# Mutating a minibinder against ribosomal protein bS6

How does a small protein grip a surface that mixes oily side chains, charged groups and exposed backbone? The nonpolar parts favor being covered, while the polar parts give up their water readily only if offered a replacement partner. That was the problem posed by a stretch of beta sheet and an adjoining loop on bS6, a protein of the bacterial small ribosomal subunit.

Target sequence: MERKYEGCFLLRGDLSDDEVEKEADFIERSILNEGGNIVKKELWGRKTLAYPIKKMEEAVYYLFYFTAPPDAIARIEDHFRRKENILRYLILQRKKLPEGEEVNAGTKSQ

Starting binder, 68 residues: SREERLARRAARLAKRAGPDALVVVSPSGKTSVFRAPGMTPEEMRRMYELFGVRNPDLWVRALMEARQ

Modelled complex:
């Protein structure tokens, strides 16, 4: 049975816009490959960090709203642990997701 | 303390930005605003941790006080 999730991603702040979208494509493929489905993606842009992470004073904040079987979450997270450009991530279970309108984030790969 | 002042400033900015807003303020004074609808205090704590806050409970407490 699928559950609703909000994925909060901090990408390295020194990535170009094209590199950000390549990492977003990777995140999306990781979710899809493990049996999940994307509901909405939101690029929030560069955000200051309270303290530096891996010498970055800012990070690119990207939100993914998706559904997945709960047992897929650990496998999805395994994809992210080895990606150098993903500084940190947090996956929260939600009762509701935003309606599936996509905000234009520049480059669409799917 | 200095972190207390930052957390209180962040809480005031978040209140101005809306009931679902969180704010991070760096020691250099830079601010970031983001939306966190429907988050519990524990989820807010984890969001502050995500953005590198040293004492997340302090920031959650300041925010909850500002929203009263």
């Amino acid at each position: 049975m699928e559950r609703k999730y909000e994925g909060c991603f901090l990408l390295r702040g020194d990535l170009s816009d094209d590199e950000v979208e390549k990492e977003a494509d990777f995140i999306e493929r990781s979710i899809l490959n493990e049996g999940g489905n994307i509901v909405k993606k939101e690029l929030w842009g560069r955000k200051t960090l309270a303290y530096p992470i891996k010498k970055m004073e800012e990070a690119v904040y990207y939100l993914f709203y998706f559904t997945a079987p709960p047992d897929a979450i650990a496998r999805i997270e395994d994809h992210f642990r080895r990606k150098e450009n993903i500084l940190r991530y947090l996956i929260l279970q939600r009762k509701k997701l935003p309606e599936g309108e996509e905000v234009n984030a520049g480059t669409k790969s799917q | 303390s200095r972190e207390e002042r930052l957390a209180r400033r962040a809480a005031r900015l978040a209140k101005r930005a809306g009931p679902d807003a969180l704010v991070v303020v760096s020691p250099s004074g830079k601010t970031s605003v983001f939306r966190a609808p429907g988050m519990t205090p524990e989820e807010m704590r984890r969001m502050y941790e995500l953005f590198g806050v040293r004492n997340p409970d302090l920031w959650v407490r300041a925010l909850m006080e500002a929203r009263q």

A script chose the mutations, and each design was built on and compared with the best so far, called the current lead. All structures and binding outcomes were computer predictions, with nothing measured in a lab.

## Pro27Gly

Pro27Gly ranked about the same as the starting binder, which remained the current lead. The proline, in a binder loop, had rested against target Tyr51, whereas glycine only grazed target Ala50. The proline ring's contact therefore seemed to contribute little.

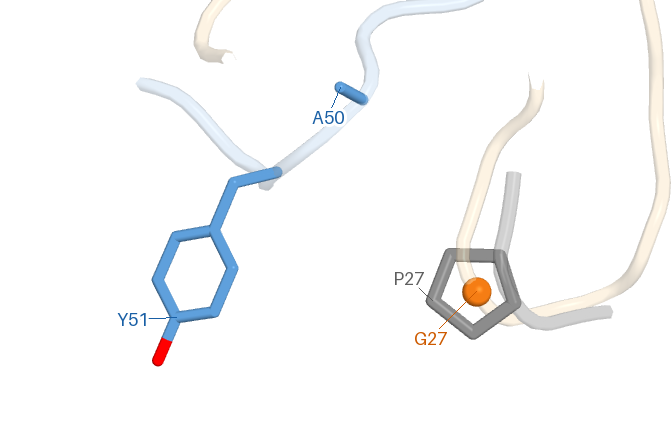
Pro27Gly beside target Ala50 and Tyr51, with the old side chain in gray, the new in orange and target residues in blue. In every panel, a dashed line is a polar contact in that particular model; a bond that most other predictions lack is treated as absent in the text.

## Leu50Ile

Leu50Ile made a far poorer predicted binder. From the binder's second helix, leucine had nestled among target Leu10, Arg88, Tyr89 and Leu90; with isoleucine, the binder could not be placed reliably. The two are similarly oily, but isoleucine branches closer to the backbone, which may have suited neither the patch nor the helix.

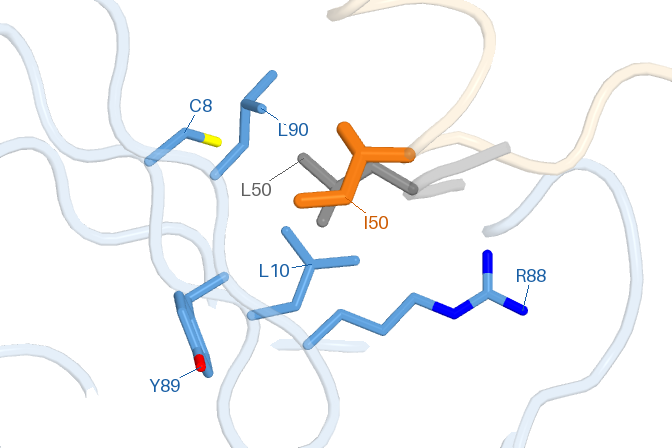
Leu50Ile with target Cys8, Leu10, Arg88, Tyr89 and Leu90.

## Arg16Glu + Pro27Arg + Glu42Asp

The predicted effect of Arg16Glu + Pro27Arg + Glu42Asp was positive, and this design became the current lead. Binder positions 16 and 42, in the first and second helices, had no stable target contact before or after. Arg27 lay against target Tyr51, as proline had. Arginine's flat, charged tip can interact favorably with an aromatic ring, but this design alone could not assign credit.

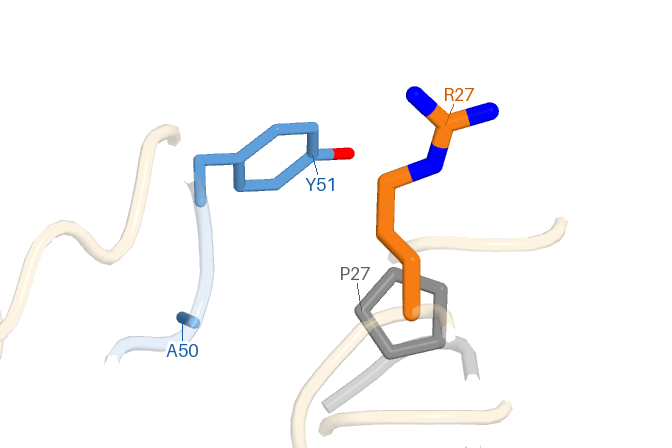
Pro27Arg next to target Ala50 and Tyr51.

## Thr31Ala

Thr31Ala ranked worse and was dropped. In the binder's second strand, either residue only brushed target Thr48, and binder Ser32 even gained packing against that threonine. The contacts did not explain the decline. Threonine favors beta strands more than alanine does, so the cost may have lain within the binder.

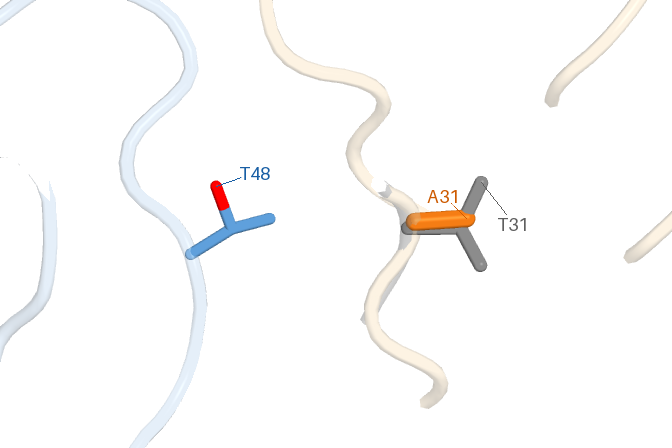
Thr31Ala near target Thr48.

## Val25Tyr

Val25Tyr had a strongly negative predicted effect. This position in the binder's first strand made only glancing contact with target Ala50 in both versions, but binder Phe34 lost its packing against target Lys47. A bulky ring in place of compact valine may have disturbed how the binder's strands met the target.

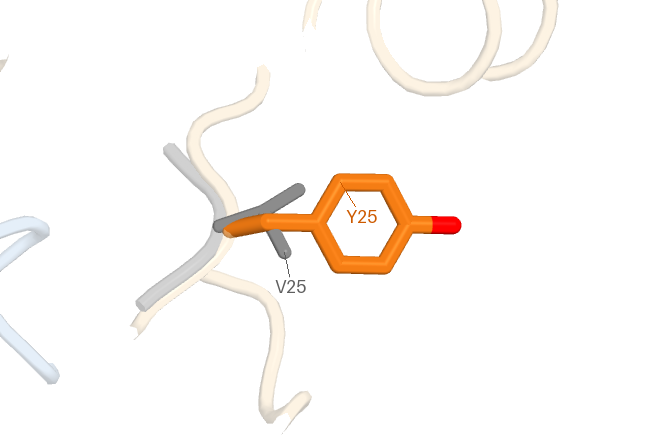
Val25Tyr, with no target residue close enough to be drawn.

## Gly38Leu + Arg46Tyr + Arg54Gln

The design carrying Gly38Leu + Arg46Tyr + Arg54Gln was a poorer predicted binder. Each position kept its partner: loop residue 38 skimmed target Arg94, helix residue 46 leaned on target Leu90, and loop residue 54 met target Tyr51. Binder Pro37 also gained contact with target Pro98. Losing two positive charges or a flexible glycine might have mattered, but the contacts offered no clear cause.

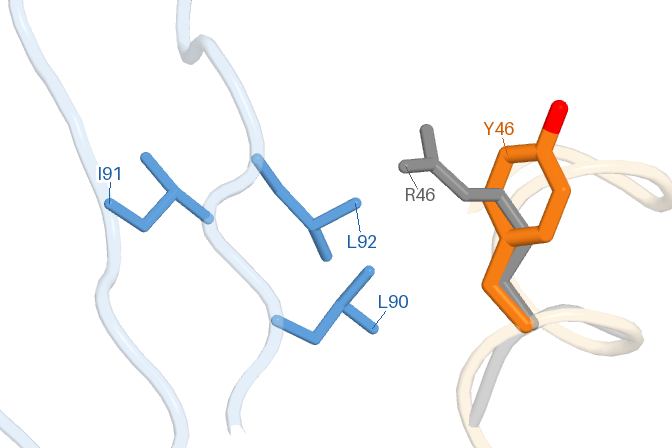
Arg46Tyr alongside target Leu90, Ile91 and Leu92.

## Leu50Glu

Leu50Glu ranked far worse than the current lead. Leucine's fit against target Leu10, Arg88, Tyr89 and Leu90 gave way to an uncertain binding arrangement. Although target Arg88 offered an opposite charge nearby, pushing a carboxylate against the target's leucines probably carried too high a cost in lost hydration.

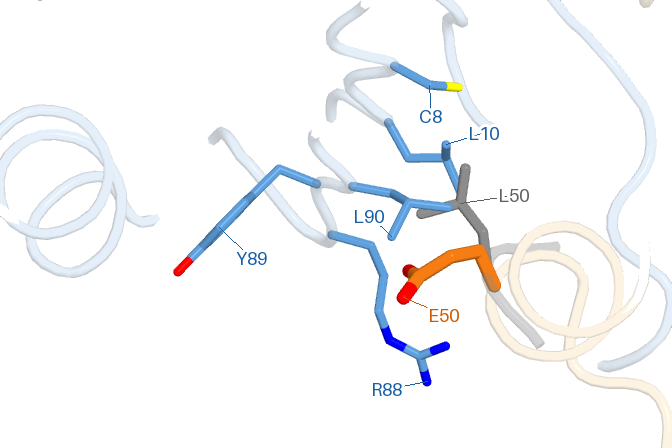
Leu50Glu among target Cys8, Leu10, Arg88, Tyr89 and Leu90.

## Pro37Ile + Glu49Lys + Arg54Val

Pro37Ile + Glu49Lys + Arg54Val left predicted binding essentially unchanged and was not kept. In the binder's loops, Ile37 formed a backbone hydrogen bond to target Arg94, which proline had only grazed, and Val54 retained arginine's contact with target Tyr51. Helix position 49 kept its backbone hydrogen bond to target Arg88. A bond made through the backbone needs no particular side chain, which may explain why the charge reversal was tolerated.

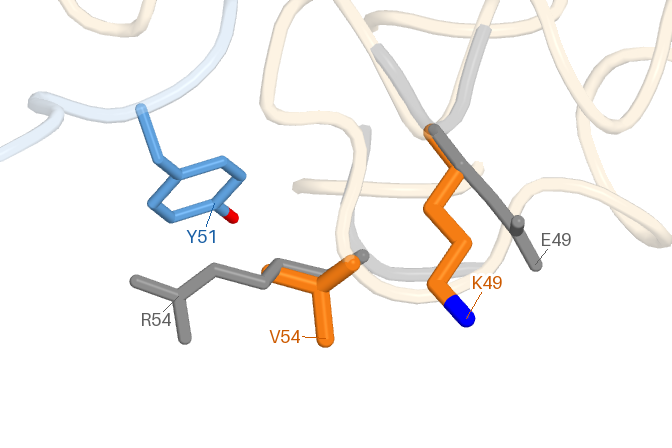
Arg54Val and Glu49Lys, shown with target Tyr51.

## Arg27Pro

Arg27Pro, which restored the original loop residue, ranked worse, so arginine stayed. Both side chains contacted target Tyr51. Because binder Glu16 and Asp42 remained in place, this comparison isolated a benefit from Arg27. Glycine had earlier been no improvement on proline, suggesting that the gain came from arginine itself, perhaps through its attraction to the tyrosine ring.

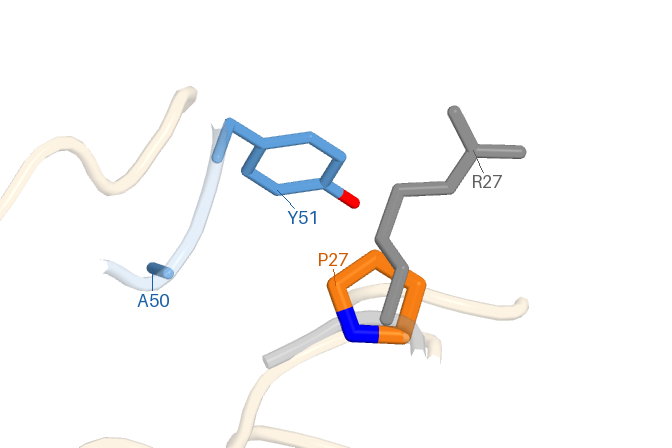
Arg27Pro beside target Ala50 and Tyr51.

## Val25Met + Phe34Asp + Phe51Leu

Together, Val25Met + Phe34Asp + Phe51Leu produced a far poorer predicted binder, with no dependable placement on the target. Binder Val25 had scarcely reached target Ala50, but Phe34 in the second strand and Phe51 in the second helix had both pressed against target Lys47 and Tyr61. Phe51 had also contacted target Leu10 and shared a backbone hydrogen bond with target Ala50. Removing both rings plausibly broke up a nonpolar cluster, though no mutation was tested separately.

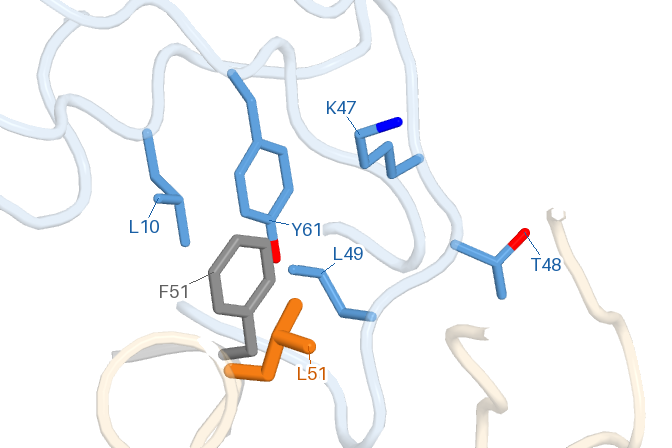
Phe51Leu with target Leu10, Lys47, Thr48, Leu49 and Tyr61.

## Glu3Asp + Ser32Gln + Pro37Asn

The predicted effect of Glu3Asp + Ser32Gln + Pro37Asn was strongly negative, and no convincing complex emerged. Binder Glu3, in the first helix, and Pro37, in a loop, had only brushed target Tyr51 and Arg94, respectively. Ser32, in the second strand, had sat against target Lys47 and hydrogen bonded to the backbone of target Thr48. Glutamine may have been too long for that arrangement, but the other mutations could have contributed.

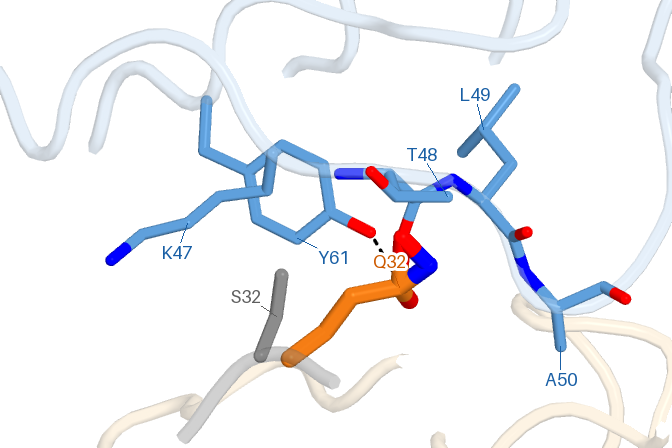
Ser32Gln with target Lys47, Thr48, Leu49, Ala50 and Tyr61.

## Val25Leu + Thr31Gly + Gly52Ala

Val25Leu + Thr31Gly + Gly52Ala ranked far worse and left the binder's position unresolved. The original contacts were all light: strand residues Val25 and Thr31 with target Ala50 and Thr48, respectively, and loop residue Gly52 with target Ala50, Tyr51, Ile53 and Arg88. Less stable strands or crowding from the added methyl group at position 52 were possible causes that this design could not separate.

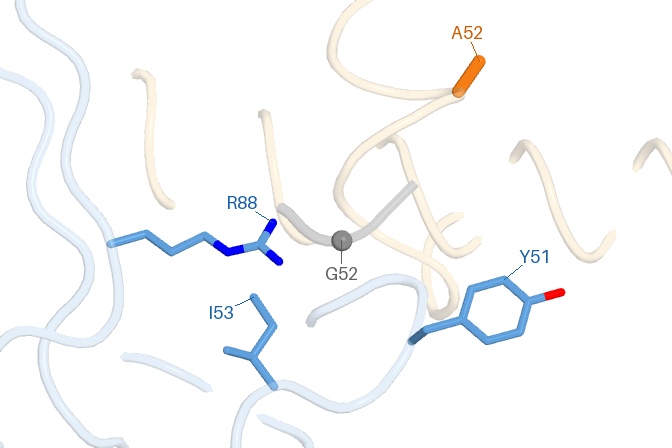
Gly52Ala laid onto the earlier design's pose, with target Tyr51, Ile53 and Arg88.

## Val33Arg

Val33Arg gave a better predicted binder and became the current lead. This second-strand position kept its backbone hydrogen bond to target Lys47. Elsewhere, binder Gly52 gained a hydrogen bond between its backbone and that of target Tyr51, while binder Glu43 lost its packing against target Leu92. Since arginine added no target contact of its own, the benefit may have come from a small shift in how the binder sat.

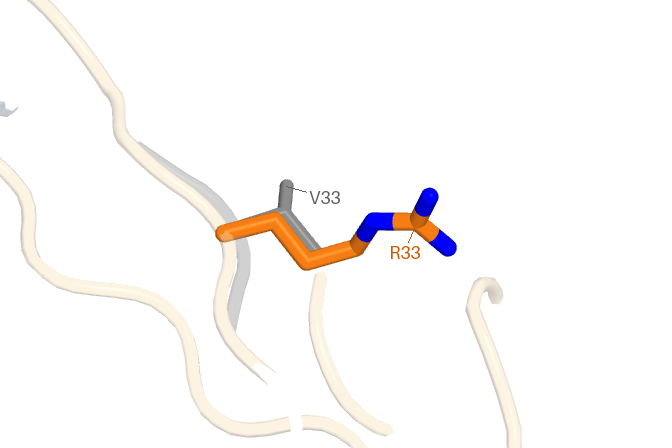
Val33Arg, with no target residue near enough to be shown.

## Asn55Asp

Asn55Asp made no appreciable difference to the ranking and was not carried forward. Neither loop residue had a lasting target contact, although binder Ser26 lost its packing against target Thr48. The added negative charge was probably too far from a partner to matter.

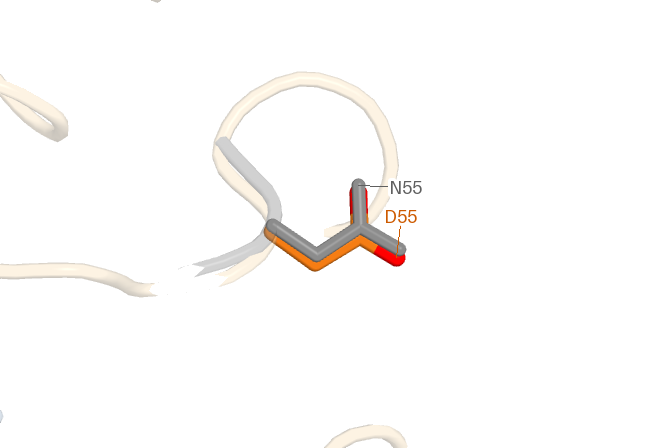
Asn55Asp, with the old binder laid onto the new pose and no target residue close enough to be drawn.

## Glu43Met + Leu50Ala + Arg54Tyr

With Glu43Met + Leu50Ala + Arg54Tyr, the design ranked far worse and had no reliable docking arrangement. In the current lead, binder Glu43 formed a salt bridge with target Arg94, Leu50 covered the patch around target Leu10 and Leu90, and Arg54 lay against target Tyr51. Methionine could not supply that salt bridge, and alanine would cover much less of the patch. Earlier results made position 50 a likely contributor, without isolating it here.

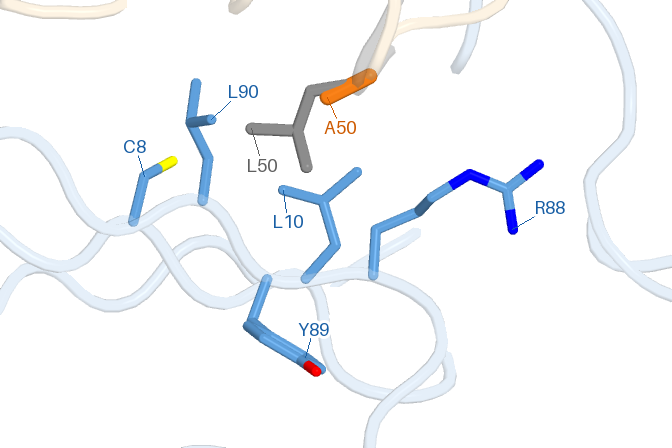
Leu50Ala facing target Cys8, Leu10, Arg88, Tyr89 and Leu90.

## Ser32Leu

Ser32Leu had a large negative effect on predicted binding, and the binder no longer settled into a trustworthy position. Serine had fitted against target Lys47 while hydrogen bonding to the backbone of target Thr48. Leucine has no hydroxyl and is considerably larger, so it probably both removed that bond and crowded the target's strand.

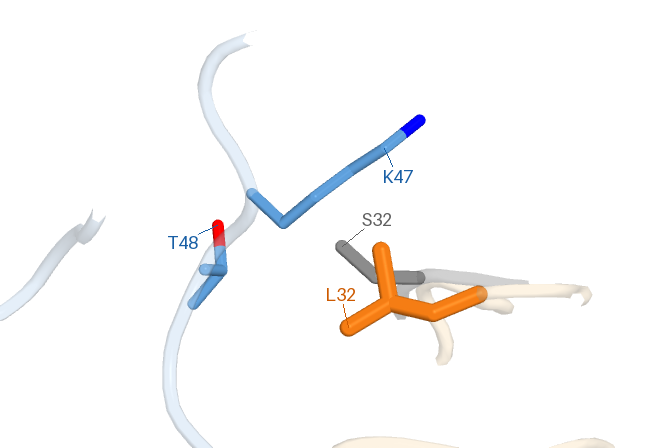
Ser32Leu beside target Lys47 and Thr48.

## Lys30Leu + Ser32Glu + Arg35Trp

Lys30Leu + Ser32Glu + Arg35Trp yielded a far poorer predicted binder whose placement was uncertain. All three positions lay along the binder's second strand, where Lys30 had contacted target Thr48, Ser32 had engaged target Lys47 and Thr48, and Arg35 had rested on target Trp44. The result fitted a need for a small residue at position 32, though the blame could have been shared.

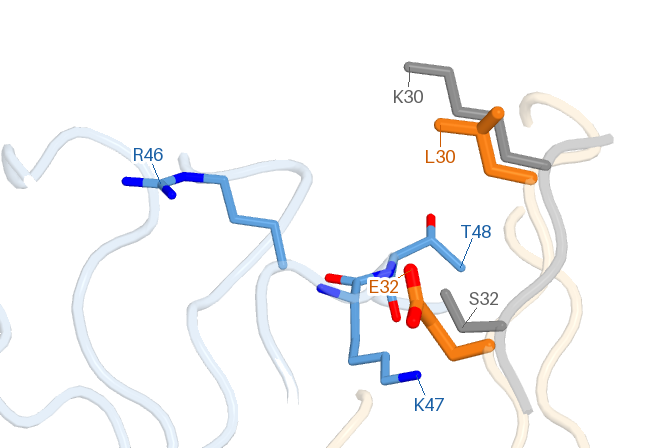
Ser32Glu and Lys30Leu laid onto the earlier design's pose, with target Arg46, Lys47 and Thr48.

## Pro37Arg

Pro37Arg ranked better and took over as the current lead. The loop proline's backbone hydrogen bond to target Arg94 gave way to a faint contact between arginine and target Asn104. Meanwhile, binder Arg35 gained a salt bridge with target Glu42. The benefit may thus have been indirect, through repositioning of a neighbor. Simply removing proline might not have sufficed, since earlier combinations containing Ile37 or Asn37 had brought no gain.

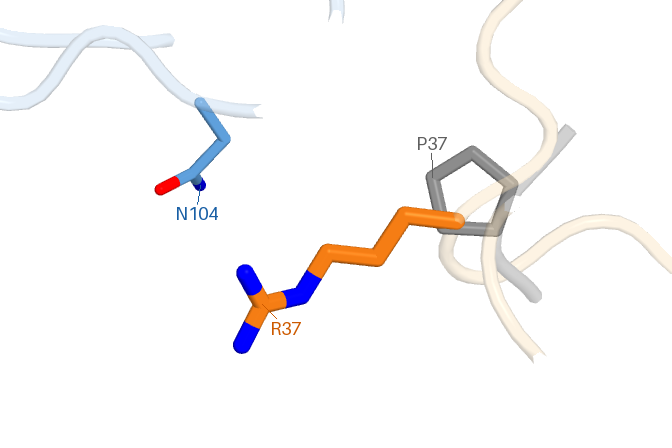
Pro37Arg near target Asn104.

## Ser32Arg

The predicted effect of Ser32Arg was strongly negative. Arginine still lay against target Lys47, but serine's hydrogen bond to the backbone of target Thr48 disappeared. Target Lys47 also lost its hydrogen bond with the backbone of binder Arg33 and its contact with binder Phe51. The long side chain appeared to wedge the strands apart, consistent with the poor rankings of designs bearing glutamine, leucine or glutamate here.

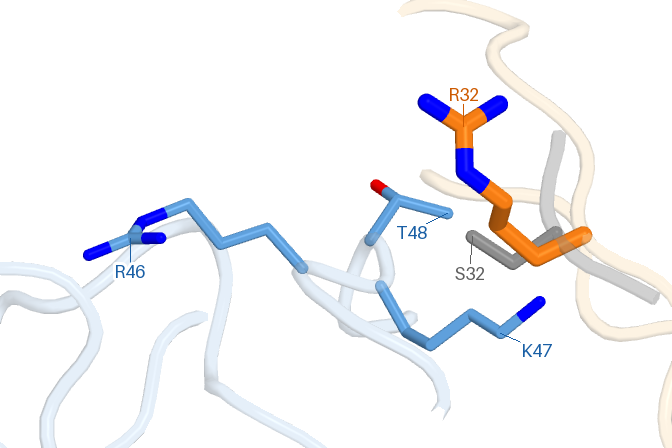
Ser32Arg with target Arg46, Lys47 and Thr48.

## The final design

The best design carried Arg16Glu + Pro27Arg + Val33Arg + Pro37Arg + Glu42Asp. It ranked far better than the starting binder, and its interface was predicted with confidence.

Final sequence: SREERLARRAARLAKEAGPDALVVVSRSGKTSRFRARGMTPDEMRRMYELFGVRNPDLWVRALMEARQ

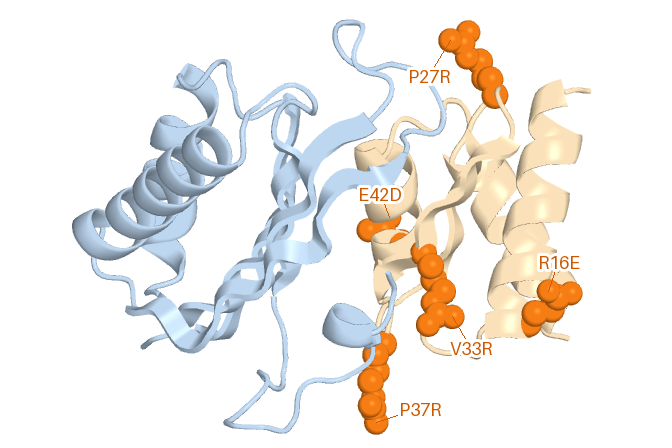
The whole final complex, with the target in pale blue, the binder in pale orange and side chains that differ from the start as orange spheres.

## What bS6 wanted from a binder

The predictions favored well-fitted nonpolar side chains on the binder's second helix. Leu50 covered target Leu10, Arg88, Tyr89 and Leu90, and even isoleucine was a poor substitute. Binder Phe51 joined strand residue Phe34 against target Tyr61, although the case for those rings rested on their contacts and one combined design. Binder Met47 met target Cys8 and Leu90 but was never varied.

They also favored a close approach between strands, with small, hydroxyl-bearing Ser32 bonding to the backbone of target Thr48 and the backbone of binder residue 33 bonding to target Lys47. The binder's strand-friendly Val25 and Thr31 were best retained despite hardly reaching the target.

Around this core, arginine was preferred at binder position 27, against target Tyr51, and at positions 33 and 37, where its benefit seemed indirect. Salt bridges linked binder Arg35 to target Glu42 and binder Glu43 to target Arg94, while binder positions 49, 54 and 55 tolerated some change.

The changes to avoid, according to the predictions, were a larger side chain at binder position 32, a bulky ring at 25, loss of threonine at 31, and a charged, beta-branched or probably undersized replacement for Leu50.